Designing a minibinder for the small subunit of nitrite reductase

The target is the small subunit of nitrite reductase [NAD(P)H] from Pseudomonadota: MSTETITWAPVCALEDIPHLGSRVVRSDTGDIAIFRNDEQVFAVHDKCPHKGGPLSQGIVHGNTVTCPLHSWKIQLDSGDAIAPDVGCTRSFEVKVENGQVLLKA

The starting design is a 92-residue minibinder: QPSYRTVIIKKKNFKMSVIYDEDDDTPLYAELVINANKSKEEIVEELAEQFSPEYAESIKAYFSNRLKKEDGKWYIGGFFGFLVNRLIKFFQ

Here is the predicted structure of the unmutated complex.
């Protein structure tokens, strides 16, 4: 079993992400959407499991985002679609330290 | 092959262009221009009134974060097709 190097990469200040808004981070494996609700942040692949809608452009409400294409609701902490819809998008570890958003790649 | 339709909706105080998925008539992408002598805050509050109180904060945030003022008009573009019909009704 290989040991991965766990690296927390700085993304931006928390204040750079509007309340109930998002910021997109590019990565080698696809765009990552970072969402903010008050002092909490969440990170998921910026791709709805339904037909690939850009979740970063959806409506954030509580712990979910509503995809802008067909209104699937995706749980921000897990990336799972809410029943009766089925599927998931990848979630990522993200945290706020000293006012800075850090993403675990 | 994917097919798209573009529809332009014009009313006294707004213009919206909408791209629909031709196969299922889902509105996908839209651009909205609002020609009104109102502040961003006034527009956002009026839009939020069109939704249930539970979603008012989320709707206000959505539009506040995306509305841009240019040449005395308010603009928003993007994948917000799921709101198209409500926007049409709101602006008459």
């Amino acid at each position: 079993m290989s040991t991965e190097t766990i690296t927390w990469a700085p993304v931006c200040a928390l204040e750079d992400i509007p309340h109930l808004g998002s910021r997109v981070v590019r990565s080698d494996t696809g765009d990552i959407a970072i969402f903010r609700n008050d002092e909490q942040v969440f990170a998921v692949h910026d791709k709805c499991p339904h037909k690939g809608g850009p979740l970063s452009q959806g409506i954030v409400h509580g712990n979910t985002v509503t995809c802008p294409l067909h209104s699937w609701k995706i749980q921000l902490d897990s990336g799972d679609a809410i029943a009766p819809d089925v599927g998931c998008t990848r979630s990522f570890e993200v945290k706020v330290e000293n006012g800075q958003v850090l993403l675990k790649a | 092959q994917p097919s798209y339709r573009t529809v332009i909706i014009k009313k006294k105080n707004f213009k919206m262009s909408v791209i629909y998925d031709e196969d299922d008539d889902t509105p996908l992408y839209a651009e909205l221009v609002i020609n009104a002598n109102k502040s961003k805050e006034e527009i956002v509050e009026e839009l939020a009134e069109q939704f249930s109180p539970e979603y008012a904060e989320s709707i206000k945030a959505y539009f506040s974060n995306r509305l841009k003022k240019e040449d005395g008009k308010w603009y928003i573009g993007g994948f917000f097709g799921f709101l198209v019909n409500r926007l049409i009704k709101f602006f008459q």

The site spans several of the target's strands and loops. Its strands supply Leu20, Ile59, Val60, His61, Thr66, Cys67 and Lys73, while its loops supply Pro18, His19, Pro54, Gln57, Gly58, Pro68, Leu69 and His70. The binder meets this surface with its second and third helices, its third strand and the loop leading into the third helix.

Every structure and every effect on binding described here comes from computation, not from measurement. Each mutant carries one substitution in the binder and is compared with the working design, the best one found up to that point.

1. Problem: What does Ile88→His do in the binder's third helix? Solution: It is predicted to be neutral, so Ile88 stays. Neither side chain holds a steady contact with the target. Elsewhere, binder Leu28 lets go of target Leu69 and binder Phe82 of target Thr66, at no evident cost.

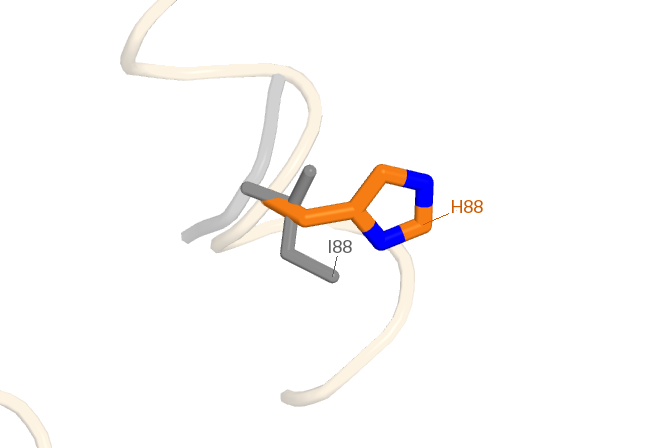
Ile88→His, with no target residue near enough to draw; close-ups show the old side chain in gray, the new one in orange and target residues in blue. The close-ups each come from a single predicted structure, whose polar contacts are dashed; a bond that most other predictions lack is treated as absent in the text.

2. Problem: How does Leu83→Glu fare in the same helix? Solution: The modelled interface deteriorates. Leu83 rests against the target's Ile59, whereas glutamate finds no lasting partner, and the neighboring Phe82 loses touch with target Pro68. A charged side chain is probably a poor match for this nonpolar patch.

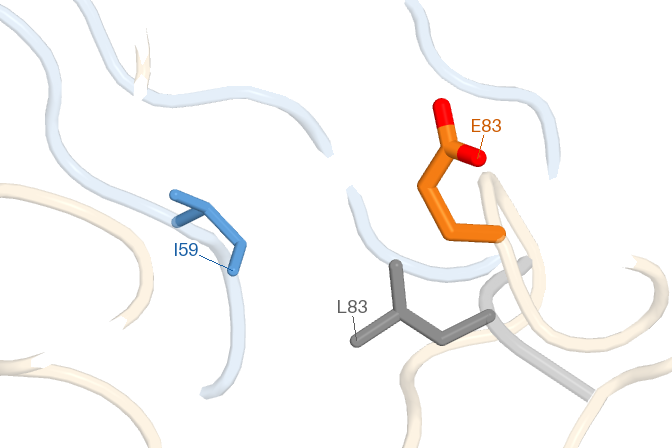
Leu83→Glu beside target Ile59.

3. Problem: What follows from Phe82→Leu, one position earlier? Solution: Predicted affinity holds level, and Phe82 is retained. The ring lies across target Ile59, Thr66 and Pro68. Leucine keeps only Pro68, with which it also shares a backbone hydrogen bond, while binder Asn65 gains a hydrogen bond to the backbone of target His19. These bonds may offset the reduced packing.

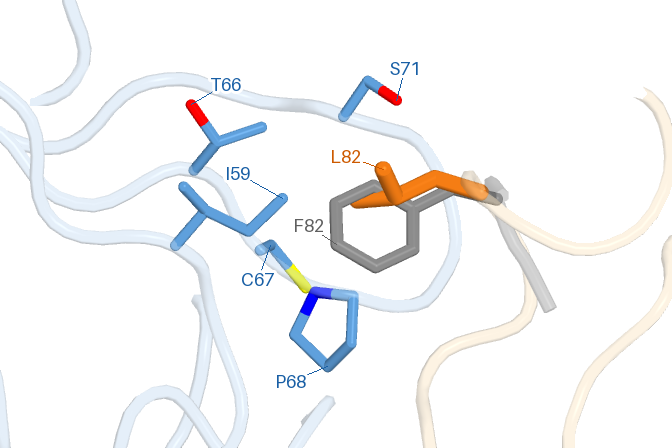
Phe82→Leu with target Ile59, Thr66 and Pro68.

4. Problem: What is the effect of Ser17→Glu in the binder's second strand? Solution: It brings a predicted gain, and this mutant becomes the working design. Neither serine nor glutamate touches the target consistently, so the contacts do not explain the result. An effect on the binder's fold or overall charge is possible.

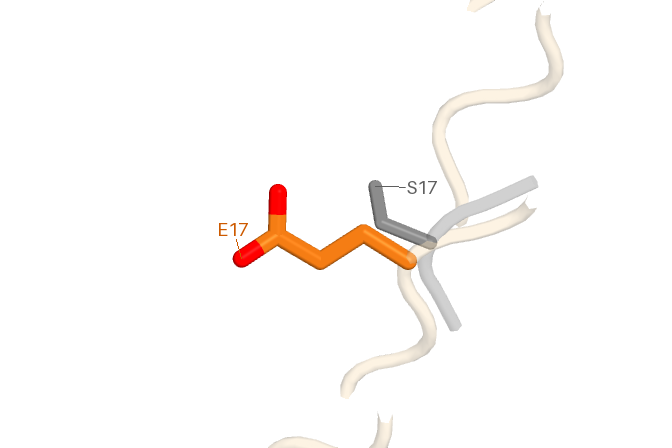
Ser17→Glu, with no target residue close enough to be drawn.

5. Problem: How does the third helix respond to Phe82→Ser? Solution: The mutant scores below the working design. Here Phe82 covers target Ile59, Thr66, Cys67 and Pro68. Serine gives up that packing and instead makes hydrogen bonds to the backbone of Pro68 and Leu69, while binder Leu28 parts from Leu69. Polar bonds apparently cannot replace a hydrophobic side chain on this patch.

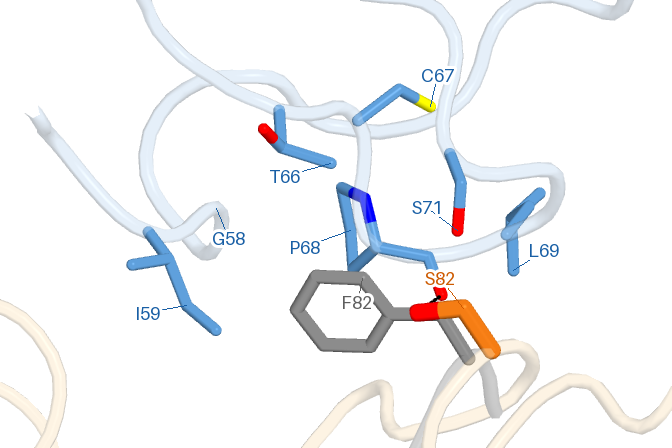
Phe82→Ser with target Ile59, Thr66, Cys67, Pro68 and Leu69.

6. Problem: What happens with Ser58→Asn in the binder's second helix? Solution: Predicted affinity falls sharply. Ser58 hydrogen-bonds both to the backbone of target Val60 and to target His61. Asparagine preserves the first bond but merely leans on the histidine. The short hydroxyl seems to have the reach needed for both partners, which the longer amide lacks the geometry to reproduce.

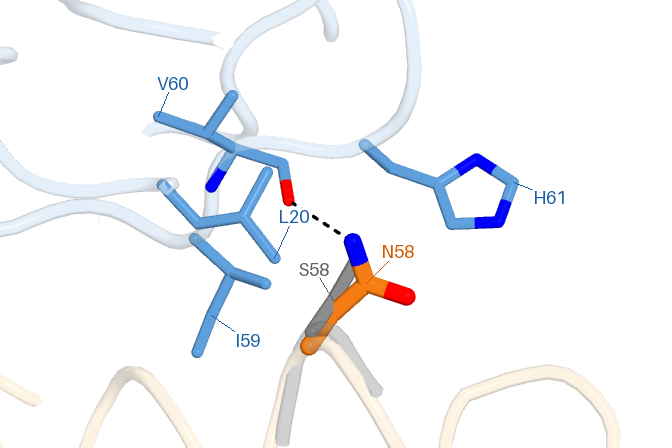
Ser58→Asn with target Leu20, Val60 and His61.

7. Problem: And Glu54→Leu, a turn earlier in that helix? Solution: The result is a large predicted loss. Glu54 only grazes target His61, while leucine packs against it, and binder Phe82 loses its contact with target Thr66. The added packing is no advantage, perhaps because this edge of the interface prefers a polar or negatively charged side chain.

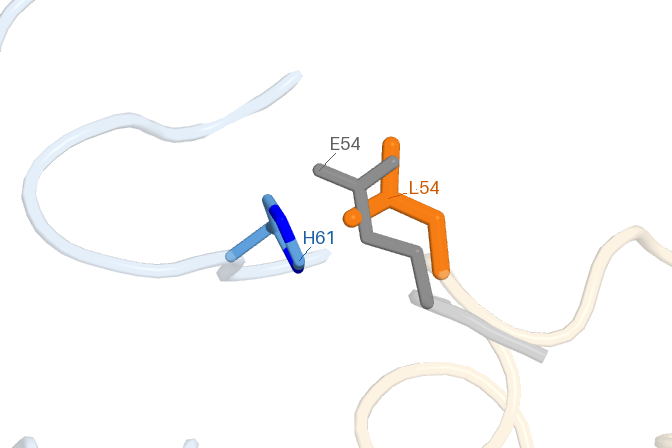
Glu54→Leu next to target His61.

8. Problem: What does Phe79→Ser do in the loop before the third helix? Solution: It is predicted to be deleterious. Phe79 contacts target Pro54, Gln57, Pro68 and Leu69, and its backbone hydrogen-bonds to Gln57. Serine keeps that bond and adds another to Gln57, but loses Pro54 and Leu69; binder Phe82 also leaves target Thr66. A hydroxyl may sit poorly between the two nonpolar prolines.

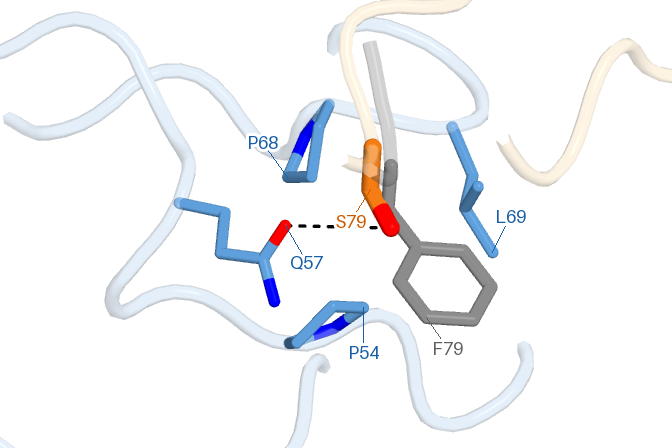
Phe79→Ser with target Pro54, Gln57, Pro68 and Leu69.

9. Problem: How is Ala61→Glu received in the second helix? Solution: The modelled interface deteriorates badly. The methyl group of Ala61 sits against target Leu20. Glutamate touches both Leu20 and His19, while binder Phe82 slips off target Cys67. The likely trouble is a long, charged side chain pressed against a hydrophobic residue.

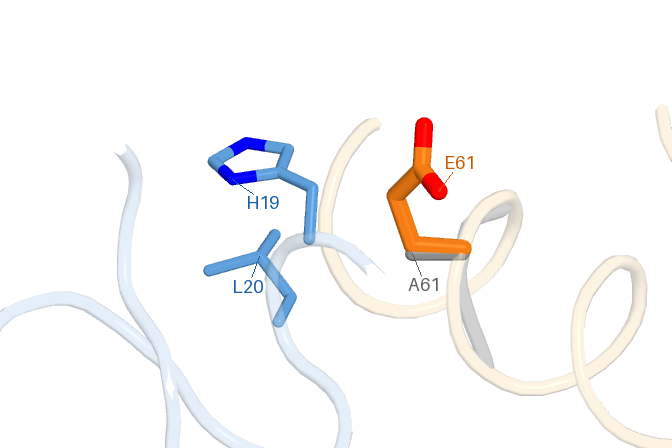
Ala61→Glu with target His19 and Leu20.

10. Problem: What comes of Gly78→Ala in the loop? Solution: This mutant scores far below the working design. Both residues just brush target Gln57. Further away, the binder's Ile59 meets the target's Ile59, but binder Leu28 and Phe82 lose target Leu69 and Cys67, respectively. Glycine permits backbone angles that strain other residues, and the loop may depend on that freedom.

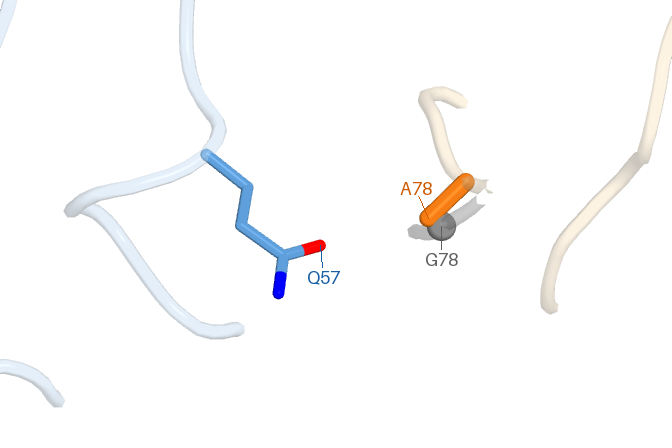
Gly78→Ala near target Gln57.

11. Problem: Back in the second helix, what about Ala61→Ser? Solution: It is predicted to be strongly deleterious. Serine still touches target Leu20 and adds a hydrogen bond to the backbone of target His19. However, binder Ser58 loses its bond to target His61, and binder Leu83 comes away from target Ile59. Even a small polar group may unsettle how this helix sits.

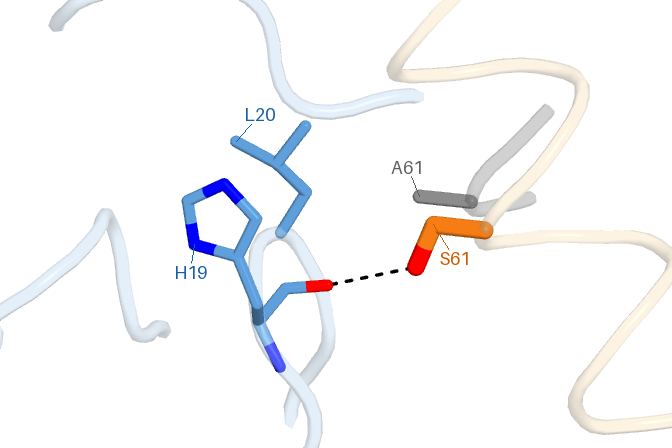
Ala61→Ser with target His19 and Leu20.

12. Problem: How does Phe82→Met compare with the working design? Solution: Predicted affinity falls. Methionine keeps the packing on target Ile59, Thr66 and Pro68 and the backbone bond to Pro68, losing only Cys67. Leucine is tolerated earlier with less packing, so coverage alone cannot explain this. Holding methionine's more flexible chain in place may carry a cost.

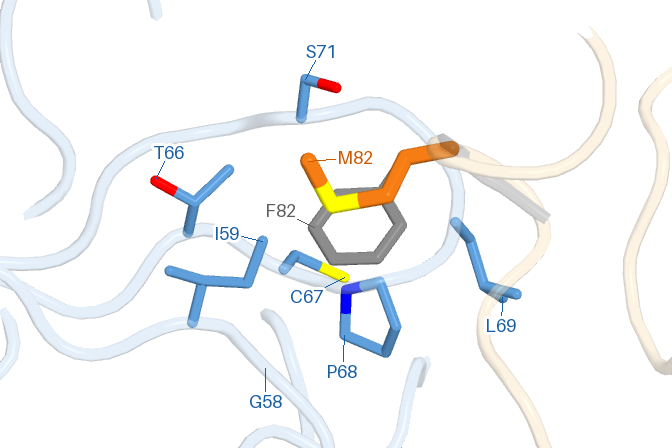
Phe82→Met with target Ile59, Thr66, Cys67 and Pro68.

13. Problem: What does Ala61→Gly do to the second helix? Solution: A steep predicted loss follows. Without the methyl group, the contact with target Leu20 disappears, and binder Phe82 also loses target Cys67. Glycine tends to weaken helices as well. Taken with glutamate and serine, this suggests that the position needs a small, nonpolar, helix-friendly side chain.

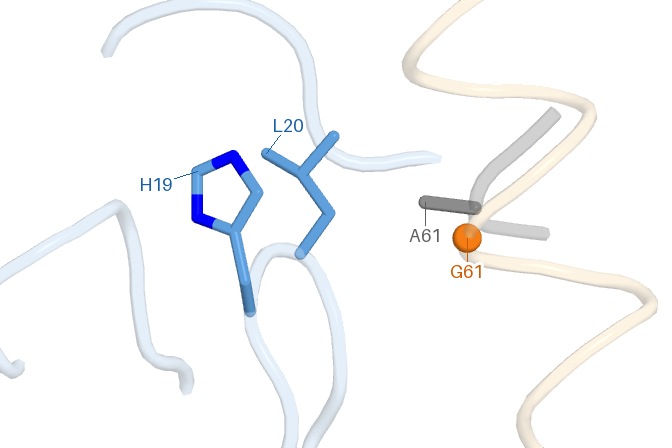
Ala61→Gly with target His19 and Leu20.

14. Problem: What is the outcome of Tyr62→Trp, next along the helix? Solution: The modelled interface improves, and Trp62 joins Glu17 in the working design. Like tyrosine, tryptophan hydrogen-bonds to the backbone of target Gln57 and packs against target Ile59. Packing on target Gly58 is lost, as is the contact between binder Leu83 and target Ile59. The broader indole ring may cover this surface better while still offering a hydrogen-bond donor.

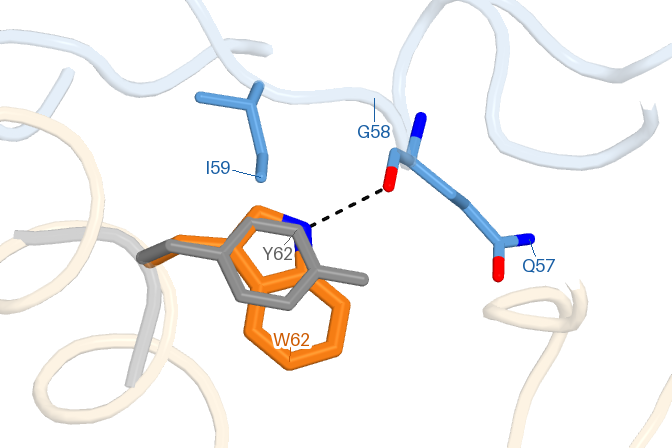
Tyr62→Trp with target Gln57, Gly58 and Ile59.

15. Problem: With Trp62 in place, what does Phe82→Ser do? Solution: It again gives a predicted loss. Serine only skims target Pro68 and Ser71, giving up the ring's packing and the backbone bond to Pro68. Binder Asp24 loses a salt bridge to target Lys51, binder Leu28 leaves target Leu69, and binder Arg66 trades its bond to target Gln57 for one to the backbone of Ser56. The patch still seems to need hydrophobic cover.

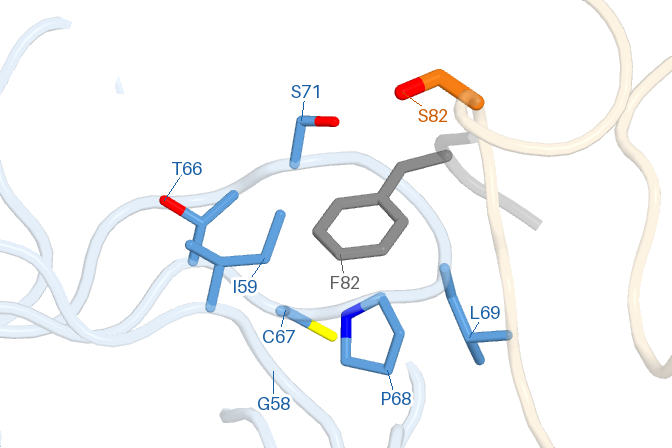
Phe82→Ser in the Trp62 design, with target Ile59, Thr66, Cys67, Pro68 and Ser71.

16. Problem: How does Gly78→Ala behave in this newer design? Solution: Predicted affinity drops steeply once more. Either residue makes only glancing contact with target Gln57. Binder Arg66 now rests on Gln57 and hydrogen-bonds to the backbone of target Ser56 instead. A large penalty in two backgrounds, with so little direct contact, points toward the shape of the loop.

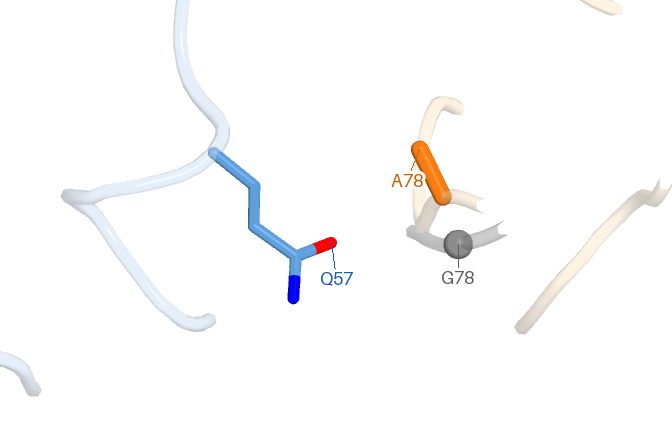
Gly78→Ala in the Trp62 design, near target Gln57.

17. Problem: What does Phe79→Ala do at the adjacent loop position? Solution: It is predicted to be beneficial and is carried forward. Alanine loses target Leu69 but retains Pro54, Gln57 and Pro68, along with the backbone bond to Gln57. Binder Arg66 gains a bond to the backbone of Gln57, though binder Asp24 and Thr26 lose their bonds to target Lys51 and His70. The ring is evidently dispensable. Nonpolar character may separate alanine from serine here, although serine was tried in an earlier background.

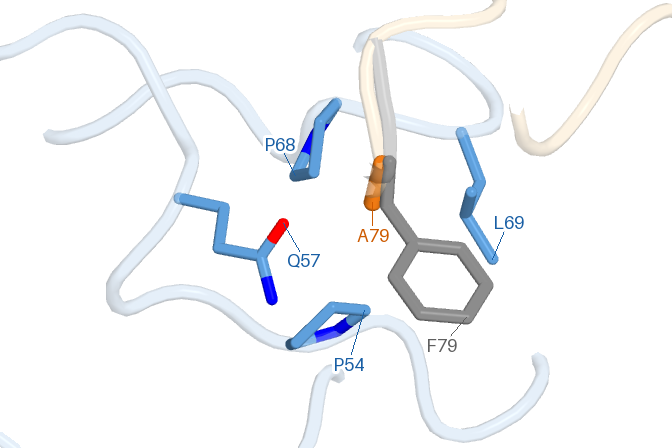
Phe79→Ala with target Pro54, Gln57, Pro68 and Leu69.

18. Problem: Now that Ala79 is present, what does the reversion Trp62→Tyr do? Solution: The mutant scores far below the working design. Trp62 here hydrogen-bonds to the backbone of both target Gln57 and Gly58; tyrosine bonds only to Gln57, while packing on Gly58 and Ile59. Binder Arg66 shifts from the backbone of target Gln57 to that of Ser56. The bonds from binder Asp24 and Thr26 return without rescuing the design, suggesting that the indole's fit matters more.

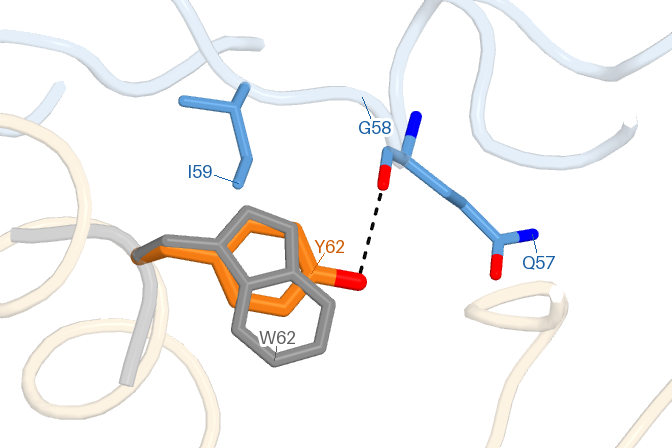
Trp62→Tyr with target Gln57, Gly58 and Ile59.

19. Problem: What is the effect of Leu83→Ile in the third helix? Solution: The modelled interface deteriorates markedly. Neither residue has a steady target contact in this background, but binder Ala79 loses packing on target Gln57, and binder Phe82 loses target Thr66 and Cys67. Asp24 and Thr26 of the binder again recover their bonds. Isoleucine branches close to the backbone and may disturb the helix that positions Phe82.

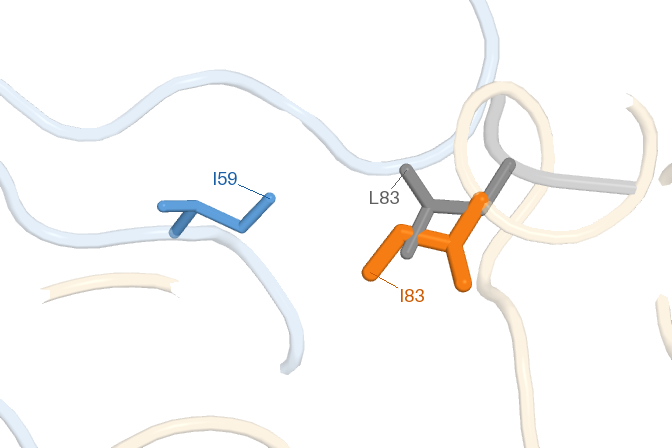
Leu83→Ile near target Ile59.

The best design overall is mutant 17, which combines Ser17→Glu/Tyr62→Trp/Phe79→Ala. It scores far above the starting design, and its interface is predicted with confidence.

Its sequence is: QPSYRTVIIKKKNFKMEVIYDEDDDTPLYAELVINANKSKEEIVEELAEQFSPEYAESIKAWFSNRLKKEDGKWYIGGAFGFLVNRLIKFFQ

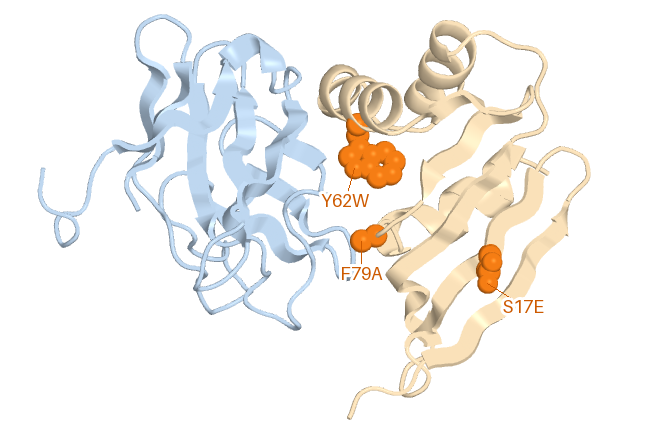
The final complex, with the target in pale blue, the binder in pale orange and the side chains that differ from the start as orange spheres.

The predictions favor a binder whose second helix fits closely along the target: Ser58 bridging target Val60 and His61, Ala61 against target Leu20, and Trp62 covering target Ile59 while bonding to the backbone of Gln57 and Gly58. The binder's Tyr55, Glu57, Asn65 and Arg66 add contacts but go untested. Glutamate is preferred over leucine at position 54, and over serine at position 17 for reasons that remain unclear.

In the binder's loop and third helix, the models favor Gly78, a small nonpolar Ala79 between target Pro54 and Pro68, and Phe82 across target Ile59, Thr66, Cys67 and Pro68, supported by Leu83. Leucine is tolerated at position 82 in the starting design. They disfavor polar side chains at binder positions 61, 79, 82 and 83, along with asparagine at 58, glycine at 61, alanine at 78, methionine at 82 and isoleucine at 83. On this target, the predictions reward side chains of suitable size and polarity more than an extra contact or hydrogen bond.